An arginine on a helix marks this site, lending a positive charge to a surface it shares with an acidic helix and neighbouring loops. The target is a redoxin domain-containing protein from Pirellulaceae, possibly a single domain of it, and the binder is a 113-residue nanobody.

Target: MSRPLCTALQLIVLLCHAPNVGAIDPVGTLDSTNLSPISVIDADGDVINVQTINVPTLLARKPITIIFVKHDCPVANSYMPTLNRLFERVDRSQMNFAFVYPSQSISVADVESHCRQYQIKVPVYIDTDLQLARTLDATVTPEAVVLDSTGAVRYRGRIDDRIVGYGKRRPSATRDDLAEAITDVLSNHPVRVPETKAIGCIIPR

Starting nanobody: QVQLQESGGGLVQPGGSLRLSCAASGTTVSRNAMGWYRQAPGKERELVASIYSSGSTKYAESVEGRFTISRDNVKNTLYLQMNSLKPEDTAMYYCRDILSGSWGQGTQVTVSS

Backbone model:
């Protein structure tokens, strides 16, 4: 059983000294994070190749929403319909999306099976050494991080407020935190609520 | 396909009012983040007002207190009520579905004596 080789990630997220701008220091100081490539087969049988990518390549000079997920996390899985609908509503020429699996032990086969089951059609990556999760301060799945075109973190937190606590959920969300954060980024405005507490499955350290 | 059609622009005197409308199809204005932008000659397009799916609103500092964004869910139409208009409000005004990135063709507002 082989694991992809990953470069040890140095913490390069600088402390933010400007608390009112709704951003953390640009991720552009991240220079050595590598994501493990996987091949994904979509619902039509086509192979979607995922190459080894460092963080600057992932940004591609436009905003990106990164969502940390795990194949065996019931909370993350319950959000897949919501996330798929959001992906369909957002113009991909304005913003990239990626799922990141923060796991030392998940196999490519597990990821492929998960993507088929939930009809995931955006790039997926395995964060084998948890370097990206640490750098973006992601602690649970599902947790979303929105970065603008400069690499600054504009939002970190939950998808919405439908999951109130463990074993507790609303019939429908009353706050669409991720969608509102994306709206603010695409409008060139500070994110109104730049941080929320995500509830989900703990990312092992 | 999102389609957006603005109307209600025109010539108005300083201090006057206009109400812009944006008829939408292919999107539901009550469920999507919508915005009004404007572009004056030689300037970049700027956000004037936006409304989130929740109904919360946000305004550019230059129009706050004078402009009001609203929507009619039955007519699937976005509105911009513009009061106390000033010559610097002269611009082409555009409706936008913010997440899809779709724009209308625009409606001209001219504020002059």
């Amino acid at each position: 059983m082989s694991r992809p080789l990953c470069t040890a990630l140095q913490l390069i997220v600088l402390l933010c000294h400007a608390p009112n701008v709704g951003a953390i220091d640009p991720v552009g100081t991240l220079d050595s994070t590598n994501l493990s490539p996987i091949s994904v087969i979509d619902a039509d049988g086509d192979v979607i190749n995922v190459q080894t990518i460092n963080v600057p390549t992932l940004l591609a000079r436009k905003p990106i929403t990164i969502i940390f997920v795990k194949h065996d996390c019931p909370v993350a899985n319950s959000y897949m319909p919501t996330l798929n609908r959001l992906f369909e509503r957002v113009d991909r020429s304005q913003m990239n999306f990626a799922f990141v699996y923060p796991s030392q032990s998940i196999s490519v086969a597990d990821v492929e099976s998960h993507c088929r089951q939930y009809q995931i059609k955006v790039p997926v990556y395995i964060d084998t050494d948890l370097q990206l999760a640490r750098t973006l301060d992601a602690t649970v799945t599902p947790e979303a991080v929105v970065l603008d075109s400069t690499g600054a973190v504009r939002y970190r937190g939950r998808i919405d407020d439908r999951i109130v606590g463990y074993g507790k959920r609303r019939p429908s969300a009353t706050r669409d935190d991720l969608a509102e954060a994306i709206t603010d980024v695409l409008s060139n405005h500070p994110v109104r609520v730049p941080e929320t507490k995500a509830i989900g499955c703990i990312i092992p350290r | 396909q999102v389609q957006l059609q603005e109307s209600g622009g025109g010539l108005v005197q300083p201090g006057g009012s206009l109400r812009l409308s944006c008829a939408a199809s292919g999107t539901t204005v009550s469920r999507n983040a919508m915005g009004w932008y404007r572009q004056a000659p030689g300037k970049e397009r700027e956000l004037v007002a936006s409304i989130y799916s929740s109904g919360s609103t946000k305004y550019a500092e230059s129009v706050e207190g004078r402009f009001t964004i609203s929507r009619d869910n039955v007519k699937n139409t976005l509105y911009l009520q513009m009061n106390s208009l000033k010559p610097e409000d002269t611009a082409m005004y555009y409706c936008r579905d913010i997440l899809s990135g779709s724009w209308g063709q625009g409606t001209q507002v001219t504020v002059s004596s």

Every structure and outcome here is computed, and none has been measured. Numbering is sequential along each chain, with no antibody scheme.

At the start, the nanobody's CDR1 reaches that arginine, Arg89. CDR2 meets the target's Asp176, the helix carrying Glu180, Thr183 and Asp184, and the loop around His189. CDR3 lies against the target's Val90, Asp91 and Gln94 and also touches that helix. Each mutant is made from the running best, initially this design, and compared with it.

## Mutant 1: positions 32 and 52

Changing asparagine 32 to isoleucine in CDR1 and tyrosine 52 to isoleucine in CDR2 makes predicted binding far weaker. No reliable complex emerges. Asn32 had hydrogen-bonded to the target's Arg89, while Tyr52 lay against Glu180, Thr183 and Asp184 and hydrogen-bonded to that aspartate. An isoleucine side chain can make neither bond, but the two changes cannot be judged separately.

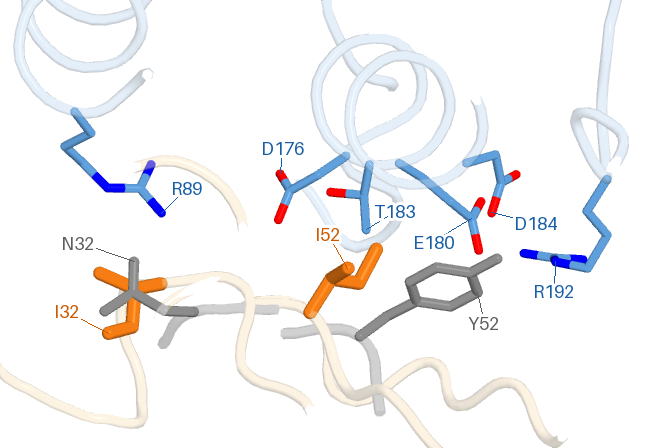
Isoleucines at 32 and 52 with Arg89, Glu180, Thr183 and Asp184, with old side chains gray, new ones orange and target residues blue. In every panel, a dashed line is a polar contact in that particular model; the discussion ignores those that don't recur across predictions.

## Mutant 2: position 101

With glycine 101 to serine in CDR3, the modelled interface deteriorates. The glycine only grazes the target's Gln94, and the mutant has no dependable placement. Contacts explain little here; perhaps the loop needs glycine's backbone freedom.

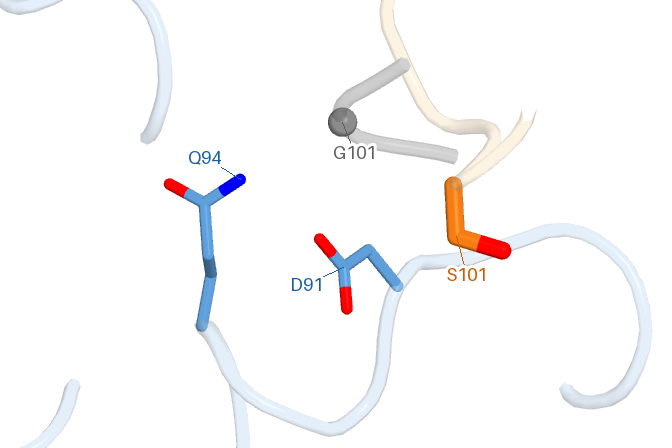
Glycine 101 to serine, with target Asp91 and Gln94.

## Mutant 3: position 53

Serine 53 to tyrosine, in CDR2, weakens predicted binding greatly. The serine hydrogen-bonds to the target's Asp176, whereas the mutant cannot be positioned with confidence. Tyrosine keeps a hydroxyl, but carries it on a ring that may be too large here.

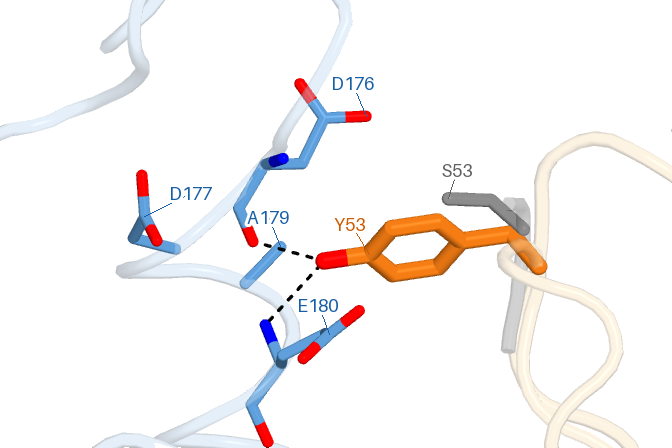
Serine 53 to tyrosine, with target Asp176, Asp177, Ala179 and Glu180.

## Mutant 4: position 99

Changing leucine 99 to tyrosine in CDR3 makes predicted binding far stronger. Leucine rested on the target's Val90 and Ile182. Tyrosine rests on Arg89 and Val90, keeps the backbone hydrogen bond with Asp91 and adds one from its backbone to Gln94. Elsewhere, the nanobody's Ser56 and Thr57 gain hydrogen bonds to Arg192, and its Ile98 meets Leu186. A flat ring suits an arginine neighbour and may help seat the whole binder. This becomes the running best.

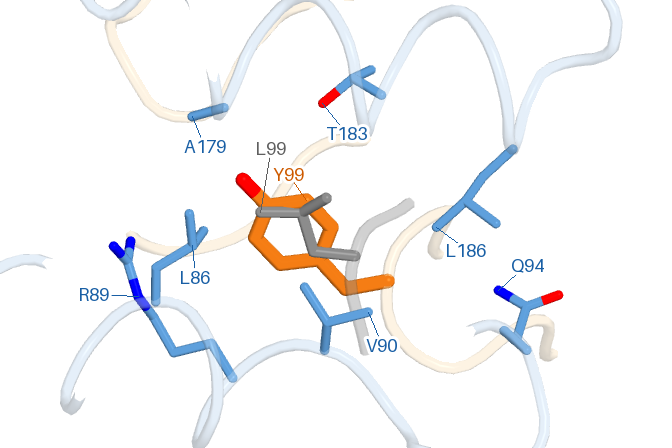
Leucine 99 to tyrosine, with target Leu86, Arg89, Val90 and Gln94.

## Mutant 5: positions 52 and 96

The modelled interface deteriorates sharply with tyrosine 52 to threonine in CDR2 and arginine 96 to serine in CDR3. No trustworthy arrangement remains. Tyr52 had covered the target's acidic helix and Arg192, and Arg96 had hydrogen-bonded to Gln94 and the Leu186 backbone. Both replacements are probably too short, though their shares of the loss are unknown.

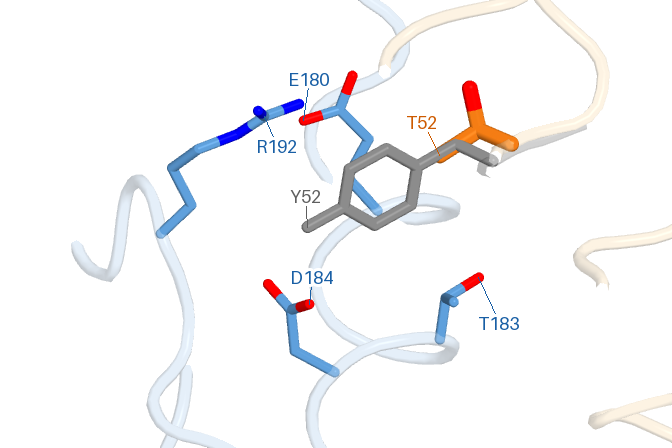
Tyrosine 52 to threonine, laid onto the earlier pose, with target Glu180, Thr183, Asp184 and Arg192.

## Mutant 6: position 99

Tyrosine 99 to isoleucine leaves predicted binding much weaker. Isoleucine contacts the target's Leu86, Arg89, Val90, Ala179 and Ile182, but its backbone no longer bonds to Gln94. The nanobody also loses the hydrogen bonds from Ser56 and Thr57 to Arg192, and from Arg96 to Leu186. Broad hydrophobic contact apparently cannot replace the way the ring seats the loop.

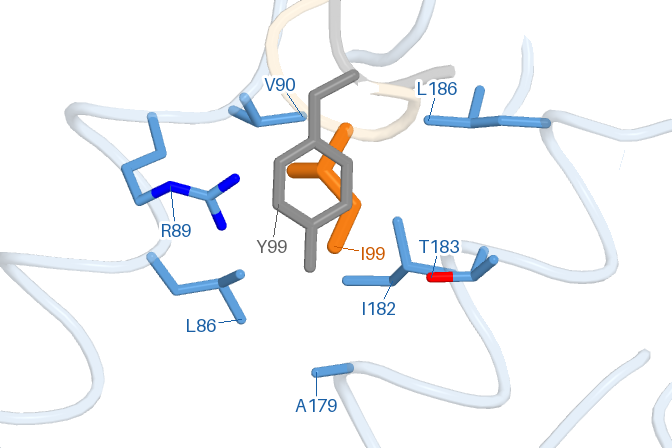
Tyrosine 99 to isoleucine, with target Leu86, Arg89, Val90, Ala179 and Ile182.

## Mutant 7: position 54

After serine 54 to tyrosine in CDR2, the modelled interface deteriorates badly. In the running best, the serine only brushes the target's Asp176 and Glu180, while the tyrosine leans on Asp176. That added contact does not explain the loss, though bulk may be unwelcome at this acidic edge.

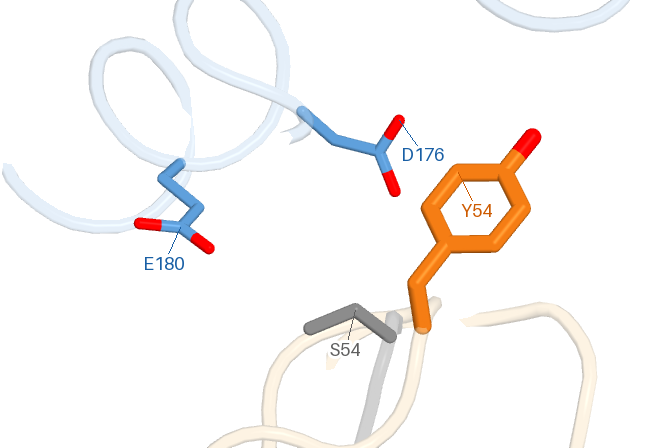
Serine 54 to tyrosine, with target Asp176 and Glu180.

## Mutant 8: position 52

Tyrosine 52 to histidine, on its own, makes predicted binding far weaker. The prediction no longer settles on a complex. Histidine's smaller ring presumably cannot cover the target's Glu180, Thr183 and Arg192 while also hydrogen-bonding to Asp184, as tyrosine does.

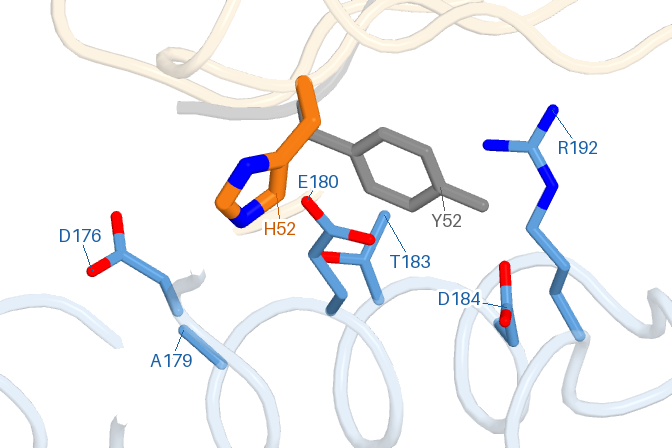
Tyrosine 52 to histidine, with target Glu180, Thr183, Asp184 and Arg192.

## Mutant 9: positions 32 and 100

With asparagine 32 to aspartate in CDR1 and serine 100 to leucine in CDR3, the modelled interface improves. Asn32 had by now been only skimming the target's Arg89; aspartate forms a salt bridge with it. Leu100, like the serine, stays at the fringe near Asp91 and Gln94, and also brushes Arg89. The charge pair is the more obvious explanation, but neither change is tested alone. Both pass into the running best.

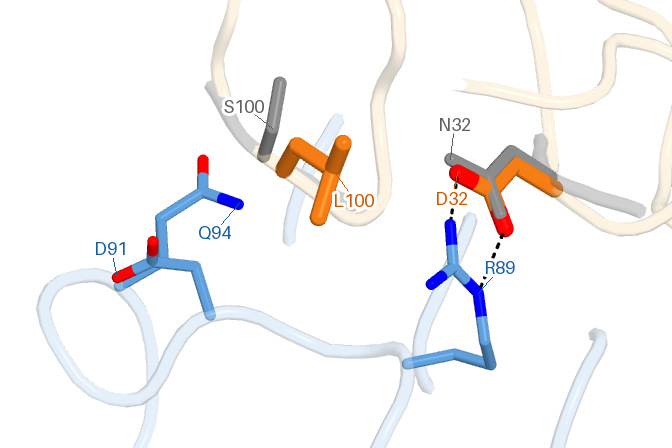
Asparagine 32 to aspartate and serine 100 to leucine, with target Arg89, Asp91 and Gln94.

## Mutant 10: position 101

Glycine 101 to serine, tried on this newer background, gives weaker predicted binding. The serine touches and hydrogen-bonds to the target's Gln94, which glycine scarcely reaches, and the nanobody's Arg31 gains a backbone bond to Arg89. These gains do not account for the result, which again suggests a cost to the loop's conformation.

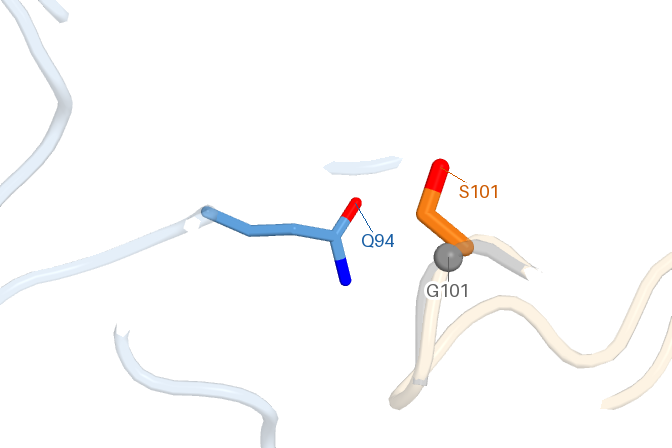
Glycine 101 to serine, with target Gln94.

## Mutant 11: position 101

Changing glycine 101 to tyrosine weakens predicted binding severely. The light touch on the target's Gln94 gives way to a complex too uncertain to interpret. As both serine and tyrosine lose ground, this position seems best left without a side chain.

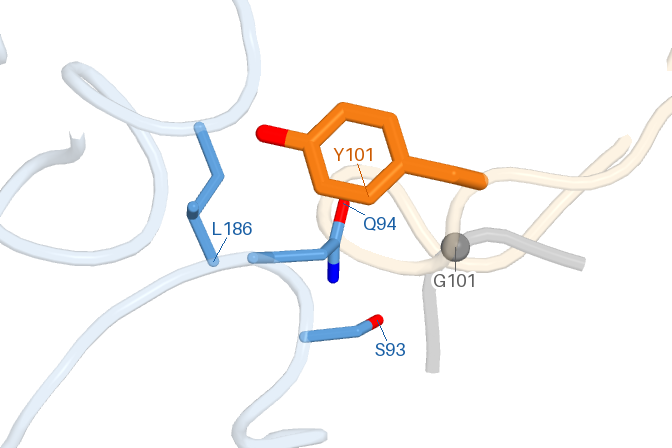
Glycine 101 to tyrosine, laid onto the earlier pose, with target Ser93, Gln94 and Leu186.

## Mutant 12: position 32

With aspartate 32 to tryptophan, the modelled interface deteriorates greatly. The salt bridge to the target's Arg89 disappears, and the indole finds no consistent partner. The nanobody's Tyr99 gains contact and a hydrogen bond with Thr183, without making up the loss. A small acid seems to suit this spot, although lost charge and added bulk cannot be separated.

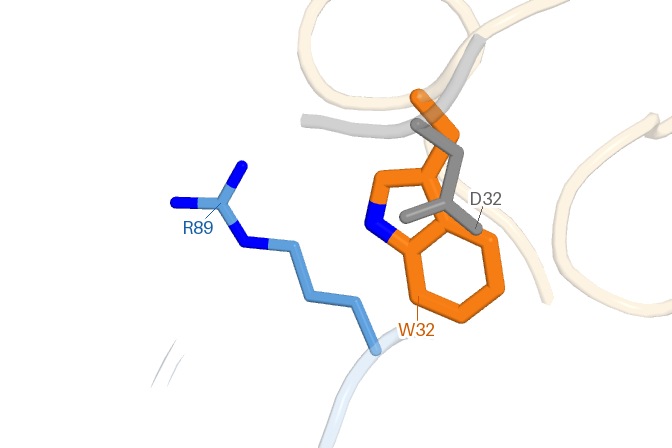
Aspartate 32 to tryptophan, with target Arg89.

## Mutant 13: position 58

Lysine 58 to arginine, in CDR2, strengthens predicted binding. Both residues form a salt bridge with the target's Asp184, lie against His189 and hydrogen-bond to the Pro190 backbone. Arginine gives up a hydrogen bond to His189 but adds contact with Arg192. Its flat guanidinium probably fits this loop better while preserving the charge pair. The change joins the running best.

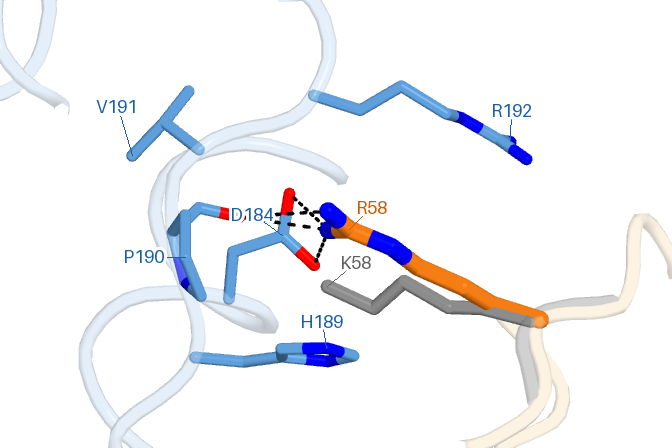
Lysine 58 to arginine, with target Asp184, His189, Pro190 and Arg192.

## Mutant 14: position 98

Predicted binding is weaker after isoleucine 98 to leucine in CDR3. Isoleucine sits on the target's Thr183 and Leu186 and bonds through its backbone to Gln94; leucine keeps only Thr183. The whole nanobody shifts: its Ala33 and Tyr52 leave Thr183, its framework Leu47 leaves His189, and Tyr52 meets Asp176 and Ala179. These side chains are isomers, so branching near the backbone probably helps set the register.

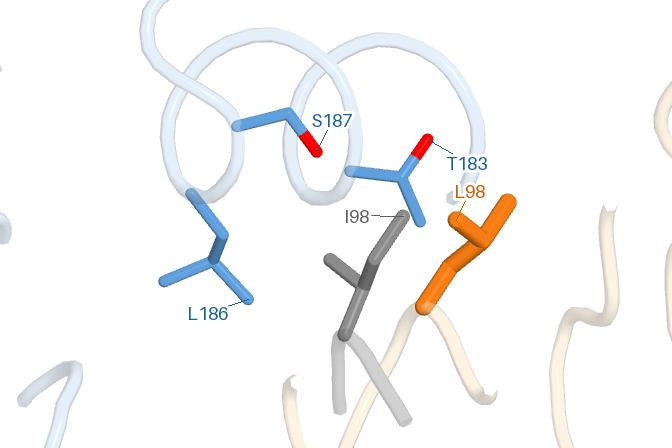
Isoleucine 98 to leucine, with target Thr183, Leu186 and Ser187.

## Mutant 15: positions 52 and 100

Pairing tyrosine 52 to phenylalanine with leucine 100 to phenylalanine makes the modelled interface deteriorate steeply. No convincing complex is found. Phe52 lacks the hydroxyl for bonding to the target's Asp184, while Phe100 adds bulk where leucine only grazed Arg89, Asp91 and Gln94. The missing hydroxyl is a reasonable suspect, but either change could be responsible.

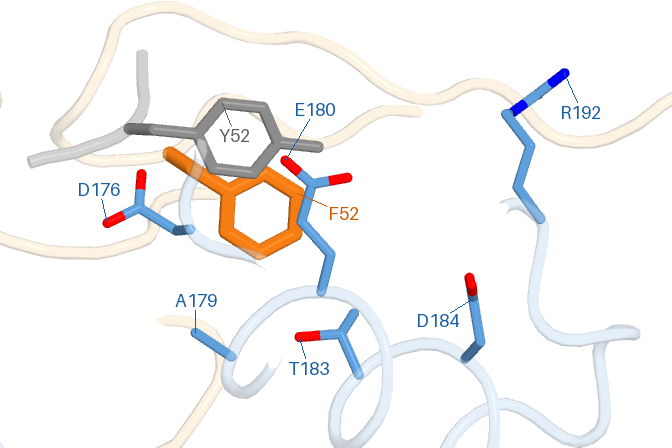
Tyrosine 52 to phenylalanine, with target Glu180, Thr183, Asp184 and Arg192.

## Mutant 16: position 56

Serine 56 to arginine, in CDR2, leaves predicted binding essentially unchanged. Serine is by now only lightly touching the target's Glu180 and Arg192. Arginine makes a salt bridge with Glu180 but comes close to the positive Arg175 and Arg192, and the nanobody's Tyr52 loses contact with Arg192. Gains and costs plausibly cancel, and the serine stays.

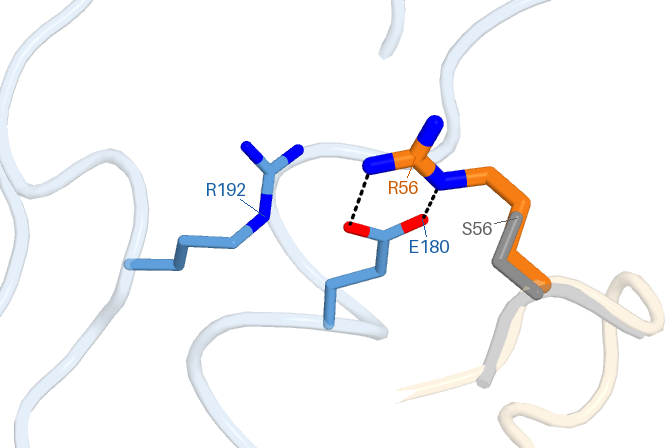
Serine 56 to arginine, with target Glu180 and Arg192.

## Mutant 17: position 99

Reverting tyrosine 99 to leucine makes predicted binding much weaker. The backbone bonds to the target's Asp91 and Gln94 survive, as does contact with Val90, but position 99 loses Leu86 and Arg89. The nanobody's Leu100 picks up Arg89 without compensating. With those bonds intact, the result points to the ring's own fit.

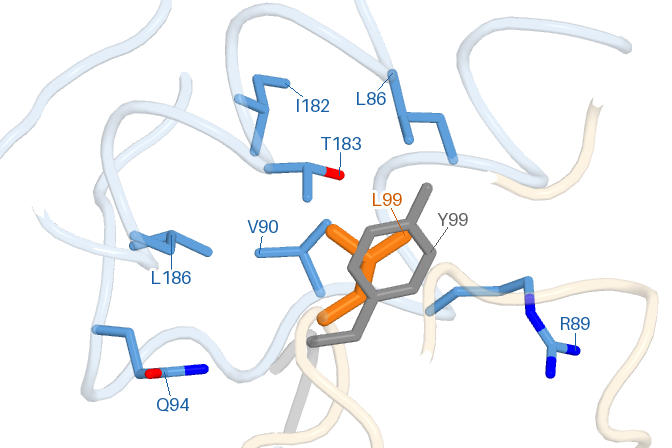
Tyrosine 99 to leucine, with target Leu86, Arg89, Val90 and Gln94.

## Mutant 18: position 54

On changing serine 54 to arginine, the modelled interface deteriorates. Where serine hardly touched the target, arginine forms a salt bridge with Asp176, contacts Thr174 and bonds to the Ala173 backbone. The nanobody's Arg58 gains a salt bridge with Glu180 but loses its bond to Pro190, and its Tyr52 parts from Arg192. As with tyrosine here, a large side chain may unsettle CDR2, so the serine is kept.

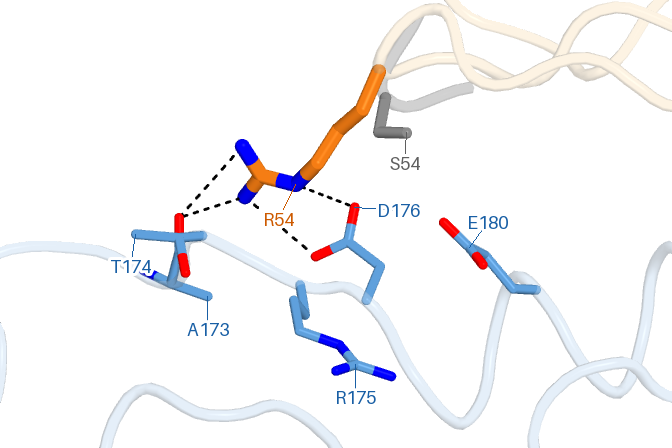
Serine 54 to arginine, with target Ala173, Thr174, Asp176 and Glu180.

## What the target wants

The best design overall is mutant 13, carrying Asp32, Arg58, Tyr99 and Leu100. Its modelled interface is confident, and its predicted binding is far stronger than the starting design's.

Final nanobody: QVQLQESGGGLVQPGGSLRLSCAASGTTVSRDAMGWYRQAPGKERELVASIYSSGSTRYAESVEGRFTISRDNVKNTLYLQMNSLKPEDTAMYYCRDIYLGSWGQGTQVTVSS

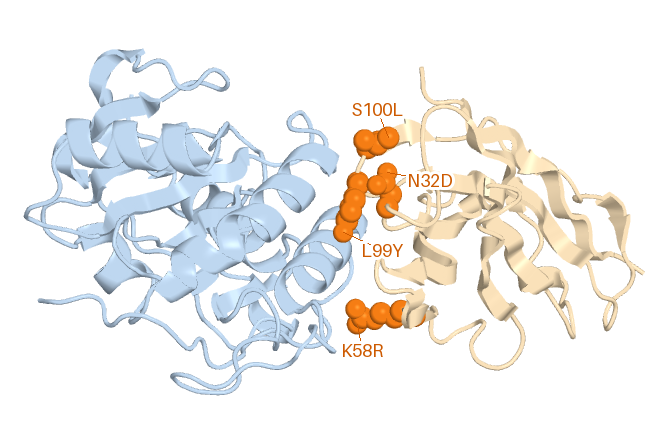
The final complex, with the target pale blue, the nanobody pale orange and side chains that differ from the start as orange spheres.

The predictions favor an interface built on two nanobody tyrosines. Tyr99 lies against the target's Leu86, Arg89 and Val90, where leucine and isoleucine do much worse. Tyr52 covers the acidic helix and hydrogen-bonds to Asp184, and every mutant replacing it fares poorly, though only histidine is tested alone.

Around them, the models favor complementary charges: aspartate at 32 for the target's Arg89, and arginine at 58 for Asp184 and the His189 loop. Isoleucine at 98 appears to hold the register on Thr183 and Leu186. Arg96 keeps its hydrogen bonds to Gln94 and Leu186, although neither its contribution nor that of Leu100 is isolated.

The predictions also favor keeping serine at 53 and 54 and glycine at 101, and avoiding bulk at 32. An arginine at 56, among mixed target charges, brings no expected gain. On this surface, a new contact seems to help only when the rest of the nanobody stays well seated.